The target is a superoxide dismutase from Bacteroidales.

Target sequence: MKFLATEQEIARADWTNKQSVLEAEARLVYTLYSEGTIREIYFTEEHDAILILETQSKEECLQILSTFPLVRGKLIRFDVKELLPYTGFQRLFKDHSTED

Starting nanobody, numbered sequentially along the chain: QVQLQESGGGLVQPGGSLRLSCAASGRTSSIRIVSWFRQAPGKEREFVAVAYIEIDLTFYADSVQGRFTVSRDDAKNTVYLQMNSLKPEDTAVYYCAIRTGRRSSSDYDYWGQGTQVTVSA

Structure prediction before any mutation:
């Protein structure tokens, strides 16, 4: 199953002196990316992280995201949505018989 | 190349226990993710448990949470599935599968042949 995880701000989060937390986050992301658990990763122009993850369930995806140093430190949270296969191309290949 | 061999299946009474083994050979240092799946007759294959090796995380399907435990012996390149409080619904062929790196799909790279677990009243 595929999941879209979008970084969300936490109100009144304290970002002072977070260099080591940011480095730990980058190392975790590198590991998950290199093993294919994170399929794609981006920042928006606002520097919000966008992740595409591949796991067996939403609960598993949430468990992995809960291990992120920035999430554990309550600096960010993720909004998570399941991504389903695009099925719109099927409209192009169905039988278009004009019979009623 | 990695080869997987499951063992430890058998016949057990409800409430009993079994320990399955998944022994890996070949390029085992490339193993990143190890999962257990099962398939009952006439049903689709279902997820049971996963171990994320580098982040040291395990996760379980709801149907087995609290009853099944994944552990590993890195020296033997072996992953275990300890199955306690077995129910007739746990009757299936159990498979281990591994992922070694990035793929274009979510499929696992290598699969074992499976081991039968039968829980009969």
């Amino acid at each position: 199953m595929k999941f879209l995880a979008t970084e969300q701000e936490i109100a009144r989060a304290d970002w002072t002196n977070k260099q080591s937390v940011l480095e730990a986050e980058a190392r975790l992301v590198y590991t998950l990316y290199s093993e294919g658990t994170i399929r794609e990763i981006y920042f928006t122009e606002e520097h919000d992280a966008i992740l595409i993850l591949e796991t067996q369930s939403k609960e598993e995806c949430l468990q992995i995201l809960s291990t992120f140093p920035l999430v554990r430190g309550k600096l960010i949270r993720f909004d998570v949505k399941e991504l389903l296969p695009y099925t719109g191309f099927q409209r192009l290949f169905k039988d278009h018989s004009t019979e009623d | 190349q990695v080869q997987l061999q499951e063992s430890g299946g058998g016949l057990v009474q409800p409430g009993g226990s079994l320990r399955l083994s998944c022994a890996a050979s070949g390029r085992t240092s490339s193993i990143r993710i190890v999962s257990w799946f099962r398939q009952a007759p006439g049903k689709e294959r279902e997820f049971v448990a996963v171990a994320y090796i580098e982040i040291d995380l395990t996760f379980y399907a709801d149907s087995v949470q609290g009853r099944f435990t994944v552990s590993r012996d890195d020296a033997k390149n072996t992953v275990y599935l300890q199955m306690n409080s077995l129910k007739p619904e746990d009757t299936a062929v159990y498979y281990c599968a591994i992922r070694t790196g990035r793929r274009s799909s979510s499929d696992y790279d290598y699969w074992g042949q499976g081991t039968q677990v039968t829980v009969s009243a």

Every structure and every change in binding described here comes from computation, and none from measurement.

We begin in CDR2 of the nanobody with Phe59Arg, and predicted affinity falls sharply. In the starting design, the phenyl ring rests against Glu59, Glu60 and Gln63 on a target helix. With arginine, the calculation finds no reliable binding arrangement. A positive charge beside glutamates sounds attractive, but their side chains also have nonpolar stems, and a flat ring may suit that surface better.

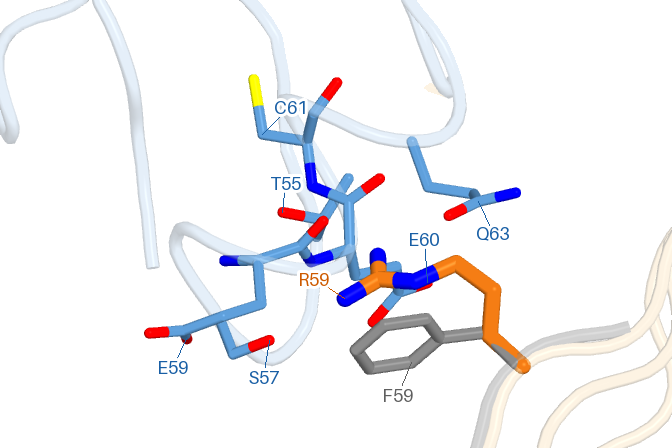
Phe59Arg overlaid on the earlier pose near target Glu59, Glu60 and Gln63, with the old side chain gray, the new one orange and target residues blue. The close-ups each come from a single predicted structure, whose polar contacts are dashed; a bond that most other predictions lack is treated as absent in the text.

Gly101Ser, in CDR3, is predicted to be deleterious. Glycine and serine both merely graze target Ser34 and Glu35. Nearby, the binder's Ser105 gains a backbone hydrogen bond to target Arg39, but its Arg102 stops packing against Ser34, and its Arg99 approaches the like charge of Arg39. Perhaps the loop needs glycine's flexibility to settle well.

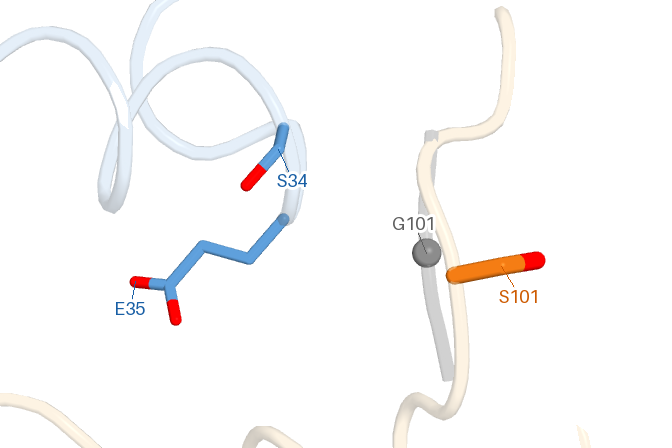
Gly101Ser beside target Ser34 and Glu35.

The next variant combines Tyr52Phe and Glu54Thr in CDR2, and it is strongly disfavored by the calculation. The binder's Tyr52 normally lies against target Thr37, Glu60 and Ile64 and hydrogen bonds to Glu60, while its Glu54 touches target Thr31. The variant has no dependable pose. Losing the tyrosine hydroxyl is a plausible cause, although we cannot separate the two mutations.

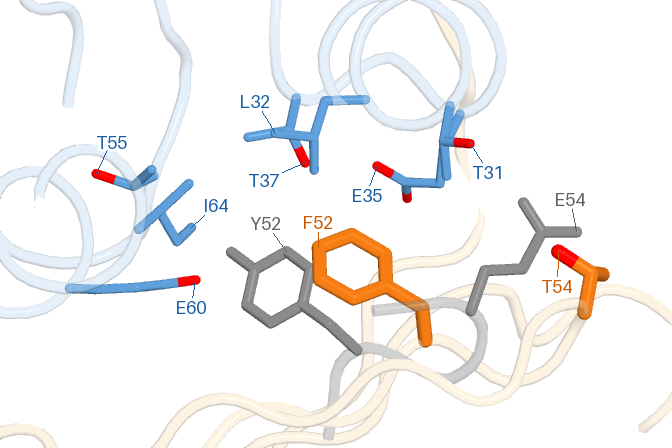
Tyr52Phe and Glu54Thr with target Thr31, Thr37, Glu60 and Ile64.

With Val50Asn in CDR2 and Ser106Gly in CDR3, predicted affinity rises. Valine hardly reaches target Glu60, whereas the asparagine amide forms a hydrogen bond with it. Ser106 had packed against and hydrogen bonded to Glu54 on a target strand, and glycine keeps a bond there through its backbone. The binder's Ser105 also gains a bond to target Lys2, while its Leu57 slips away from Gln63 and Ile64. A polar partner for Glu60 makes chemical sense, but either mutation could be responsible. We keep both, and this becomes the parent sequence, the design on which further mutations are made.

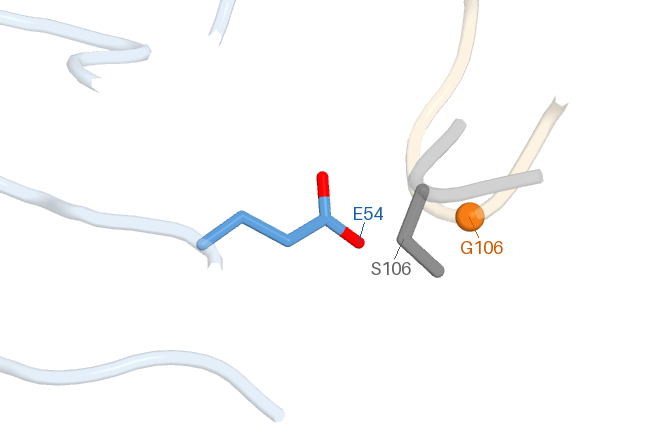
Ser106Gly next to target Glu54.

Ile55Trp, in CDR2, is predicted to be very damaging to this parent. Isoleucine sits against Leu32 on a target helix, a natural hydrophobic pairing. With the much larger indole, no convincing complex emerges, so there are no new contacts to tell us why.

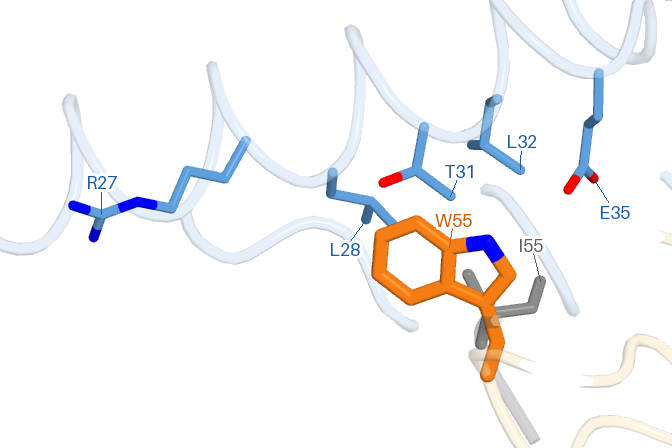
Ile55Trp overlaid on the parent's pose near target Leu28, Thr31, Leu32 and Glu35.

Now take Tyr52Asn together with Arg102Asp. Predicted affinity drops steeply. In the parent, Arg102 of CDR3 hydrogen bonds to the target backbone at Tyr33, Ile38 and Arg39, and packs against Tyr33 and Ser34. A short acid cannot offer the guanidinium's donor groups, and asparagine cannot supply the ring that Tyr52 lays against target Ile64. Either loss could explain why the variant has no reliable pose.

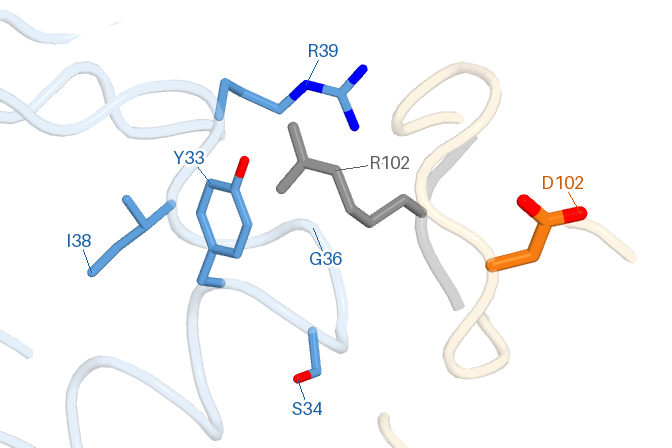
Arg102Asp with target Tyr33, Ser34, Ile38 and Arg39.

The calculation also strongly disfavors Arg99Met with Arg103Lys, both in CDR3. The binder's Arg99 sits near target Arg39, so removing its charge might have relieved repulsion. Arg103 bonds to Arg39 through its own backbone, which lysine could also do. Yet the complex can no longer be modelled with confidence. The contacts do not explain this, though one of these arginines may help shape the loop.

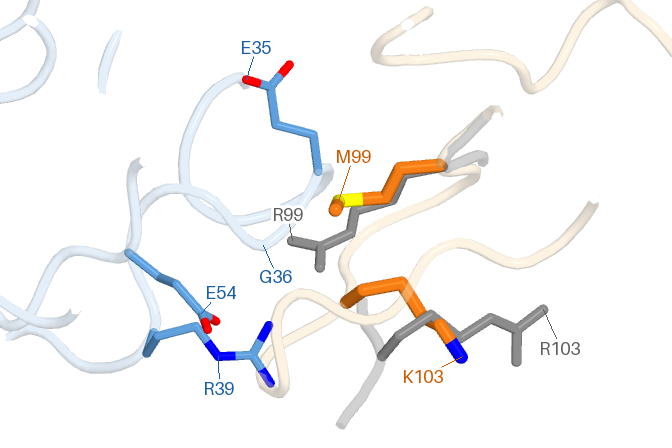
Arg99Met and Arg103Lys overlaid on the parent's pose near target Glu35, Arg39 and Glu54.

Arg102Ala paired with Gly106Asp is predicted to be deleterious. Alanine gives up the arginine's bonds to the target backbone and only brushes Ser34. Aspartate loses glycine's bond to target Glu54 and scarcely meets Arg39, while the binder's Ser105 lets go of Lys2 and Glu54. Notice that the neighboring Arg103 now packs on target Tyr33 and bonds to the backbone of Tyr33 and Arg39. It seems to stand in for Arg102, which may limit the damage.

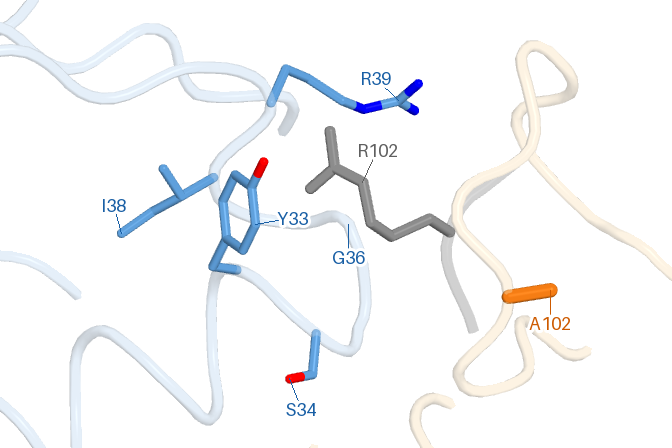
Arg102Ala with target Tyr33, Ser34, Ile38 and Arg39.

When we introduce Ile55Glu and Arg102Glu, predicted affinity falls a long way. The binder shifts on the target. Glu55 leaves hydrophobic Leu32 for Thr31 and Glu35, placing one acid beside another, and Glu102 makes no lasting contact. The binder's Arg103 again moves onto target Tyr33, but the bonds from Ser105 and Gly106 disappear. Both new charges look poorly matched to their sites, although their effects are confounded.

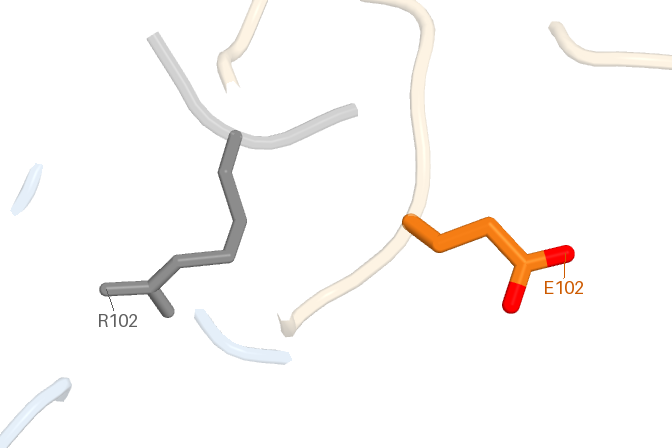
Arg102Glu with the parent binder overlaid on the variant's pose, where no target residue is near enough to be drawn.

Glu54Leu with Leu57Phe, both in CDR2, is favored by the calculation. Leucine keeps the contact with target Thr31 and removes a negative charge from a loop facing an acidic surface. At position 57, leucine had only skimmed target Thr67, whereas phenylalanine packs against Gln63 and Ile64. The binder's Phe59, meanwhile, trades target Ile64 for Glu59. Better coverage of this helix and the loss of the charge could each contribute. Both mutations join the parent sequence.

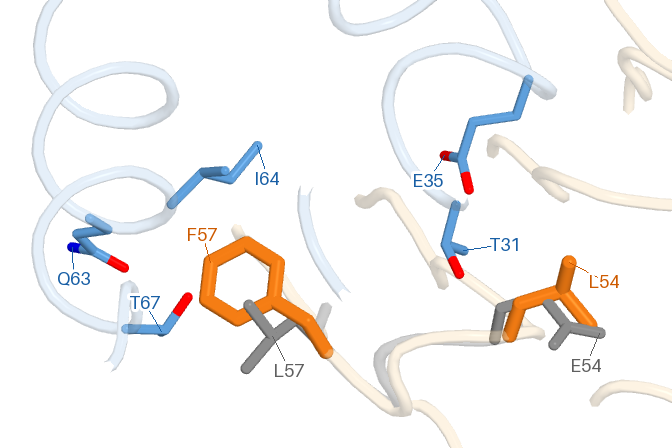
Glu54Leu and Leu57Phe with target Thr31, Glu35, Gln63, Ile64 and Thr67.

On this parent, Phe59Val with Gly106Pro is predicted to be highly damaging. Valine still touches target Glu60 and Gln63 but no longer reaches Glu59. Proline packs against target Glu54, but it has no backbone NH to donate, and the hydrogen bond glycine made there is gone. An added contact between the binder's Phe57 and target Thr67 apparently cannot compensate.

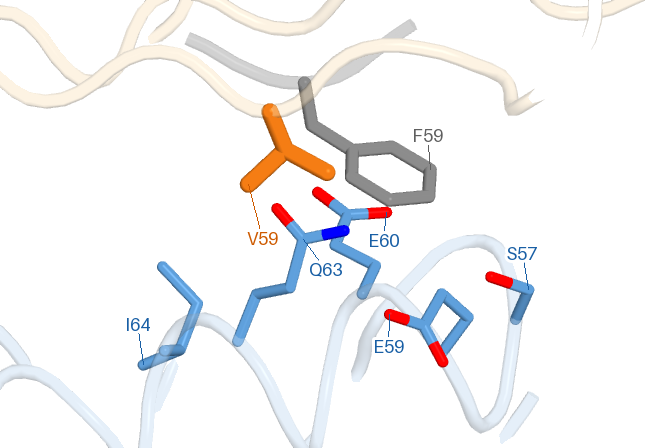
Phe59Val with target Glu59, Glu60, Gln63 and Ile64.

Combining Phe59Arg with Arg103Trp brings a large fall in predicted affinity. The parent's ring on target Glu59, Glu60 and Gln63 is removed, and a bulky indole enters CDR3 where the backbone had bonded to target Arg39. No trustworthy pose results. Phe59Arg alone had this effect in the starting design, so it may be sufficient here, and we learn little about the tryptophan.

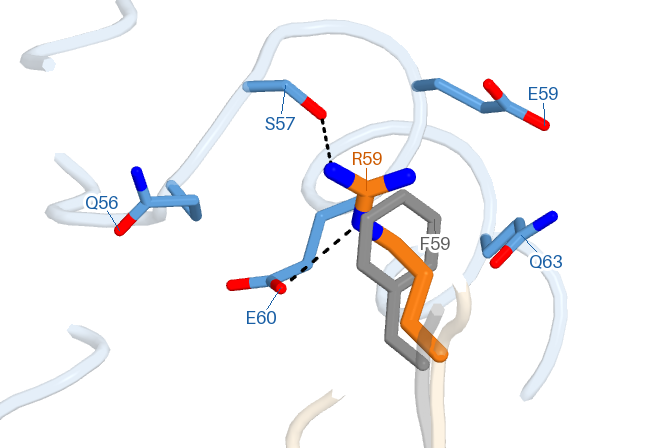
Phe59Arg with target Gln56, Glu59, Glu60 and Gln63.

Tyr52Ala with Ser105Arg is heavily disfavored by the calculation. Alanine strips away both the ring against target Ile64 and the hydroxyl that bonds to Glu60. Ser105 had hydrogen bonded to target Lys2 and Glu54, and arginine might crowd that site or be repelled by the lysine. With no dependable model of the complex, both explanations stay open.

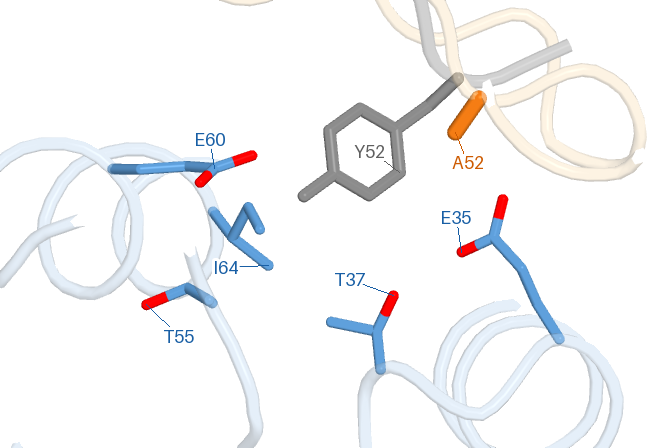
Tyr52Ala with target Thr37, Glu60 and Ile64.

Phe59Leu, on its own, is predicted to be strongly deleterious. Like valine, leucine holds on to target Glu60 and Gln63 and loses Glu59. Over in CDR3, the binder's Tyr108 also loses a hydrogen bond to target Gln56. Since leucine is hydrophobic too, we can infer that the ring's reach and flat shape matter here.

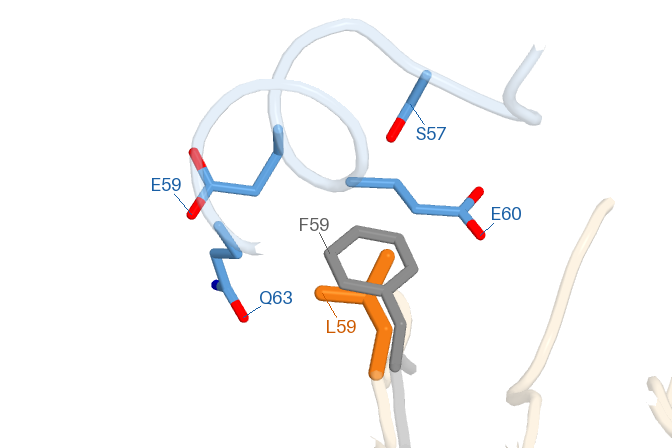
Phe59Leu with target Ser57, Glu59, Glu60 and Gln63.

With Phe59Asn at the same position, predicted affinity falls markedly. Asparagine packs against target Glu60 and even hydrogen bonds to it, but it abandons Glu59 and Gln63. The new bond appears to be a poor exchange for broad aromatic contact, which fits the results with arginine, valine and leucine.

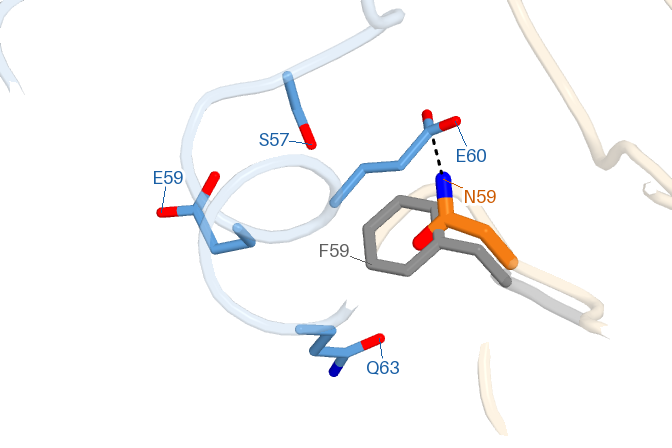
Phe59Asn with target Ser57, Glu59, Glu60 and Gln63.

Tyr52Ser together with Phe57Leu is predicted to be severely damaging. In the parent, both rings pack against target Ile64, with Tyr52 also bonding to Glu60 and Phe57 covering Gln63. The variant cannot be placed reliably. Earlier parents formed a modelled complex with Leu57, so suspicion falls mainly on the serine, whose hydroxyl lacks tyrosine's reach.

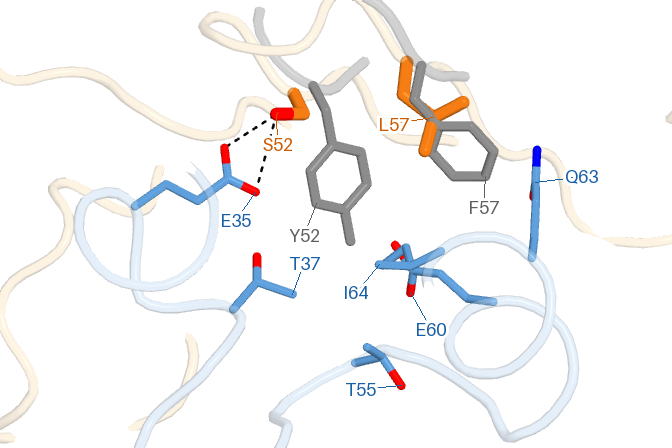
Tyr52Ser and Phe57Leu with target Thr37, Glu60, Gln63 and Ile64.

We now make Ile55Trp in the parent carrying Leu54 and Phe57, and it is predicted to be beneficial. Isoleucine here packs against target Leu28, Thr31 and Leu32. Tryptophan keeps those contacts, extends to Ile64 and Thr67, and hydrogen bonds to Glu35, as its indole NH allows. The binder's Tyr52 also gains contact with Glu35, and its Phe57 with Thr67.

Recall that this same mutation was strongly disfavored earlier. The two parents differ only at positions 54 and 57, so one or both of those neighbors presumably help the indole settle across the two helical stretches. We keep Trp55.

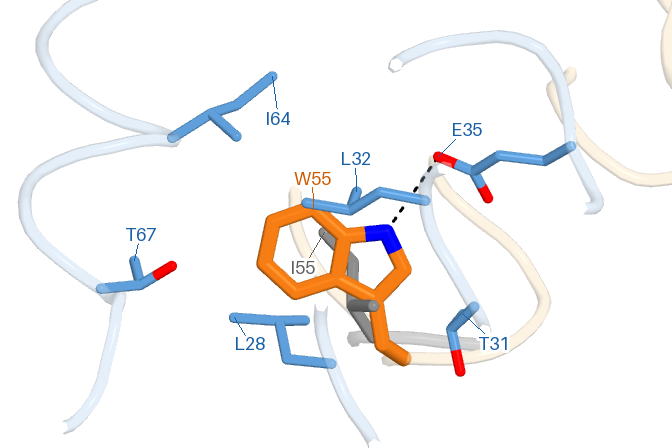
Ile55Trp with target Leu28, Thr31, Leu32, Glu35, Ile64 and Thr67.

That variant is the best design overall. It carries Val50Asn, Glu54Leu, Ile55Trp, Leu57Phe and Ser106Gly, its interface is modelled with confidence, and its predicted affinity is far above that of the starting nanobody.

Final sequence: QVQLQESGGGLVQPGGSLRLSCAASGRTSSIRIVSWFRQAPGKEREFVANAYILWDFTFYADSVQGRFTVSRDDAKNTVYLQMNSLKPEDTAVYYCAIRTGRRSSGDYDYWGQGTQVTVSA

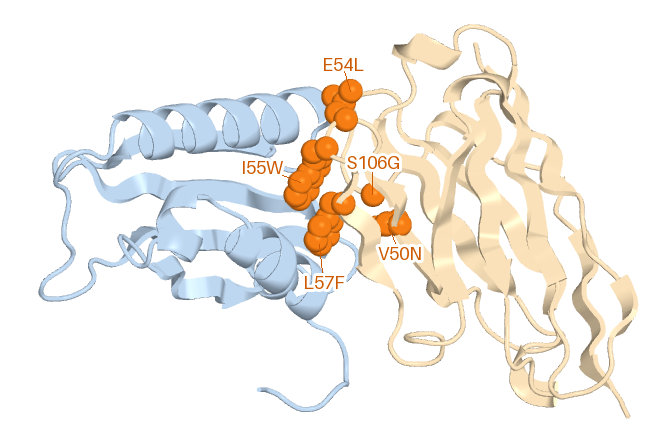
The final complex, with the target pale blue, the binder pale orange and the side chains that differ from the start shown as orange spheres.

So what does this target want from a binder? The predictions favor large, mostly aromatic side chains in CDR2, spread over the target's helices. The clearest case is Phe59 against target Glu59, Glu60 and Gln63, where aliphatic, polar and charged replacements are all disfavored. Trp55 is favored across target Leu28, Leu32, Ile64 and Thr67, but only in the design that already has Leu54 and Phe57 beside it.

Among these rings, the predictions favor hydrogen bond donors for the target's acids: Asn50 and Tyr52 for Glu60, and Trp55 for Glu35. In CDR3, they favor Arg102 reaching the target backbone at Tyr33, Ile38 and Arg39, glycine at 101, and backbone bonds from Arg103 and Gly106 to target Arg39 and Glu54. Every variant that replaces Tyr52 or Arg102 is disfavored, although each carries a second mutation, so that evidence is less direct.

The calculations argue against shrinking the aromatic side chains, putting acids at binder positions 55 and 102, or placing aspartate or proline at 106. They also suggest caution in adding positive charge simply because the target looks acidic, and in judging a bulky residue without considering its neighbors.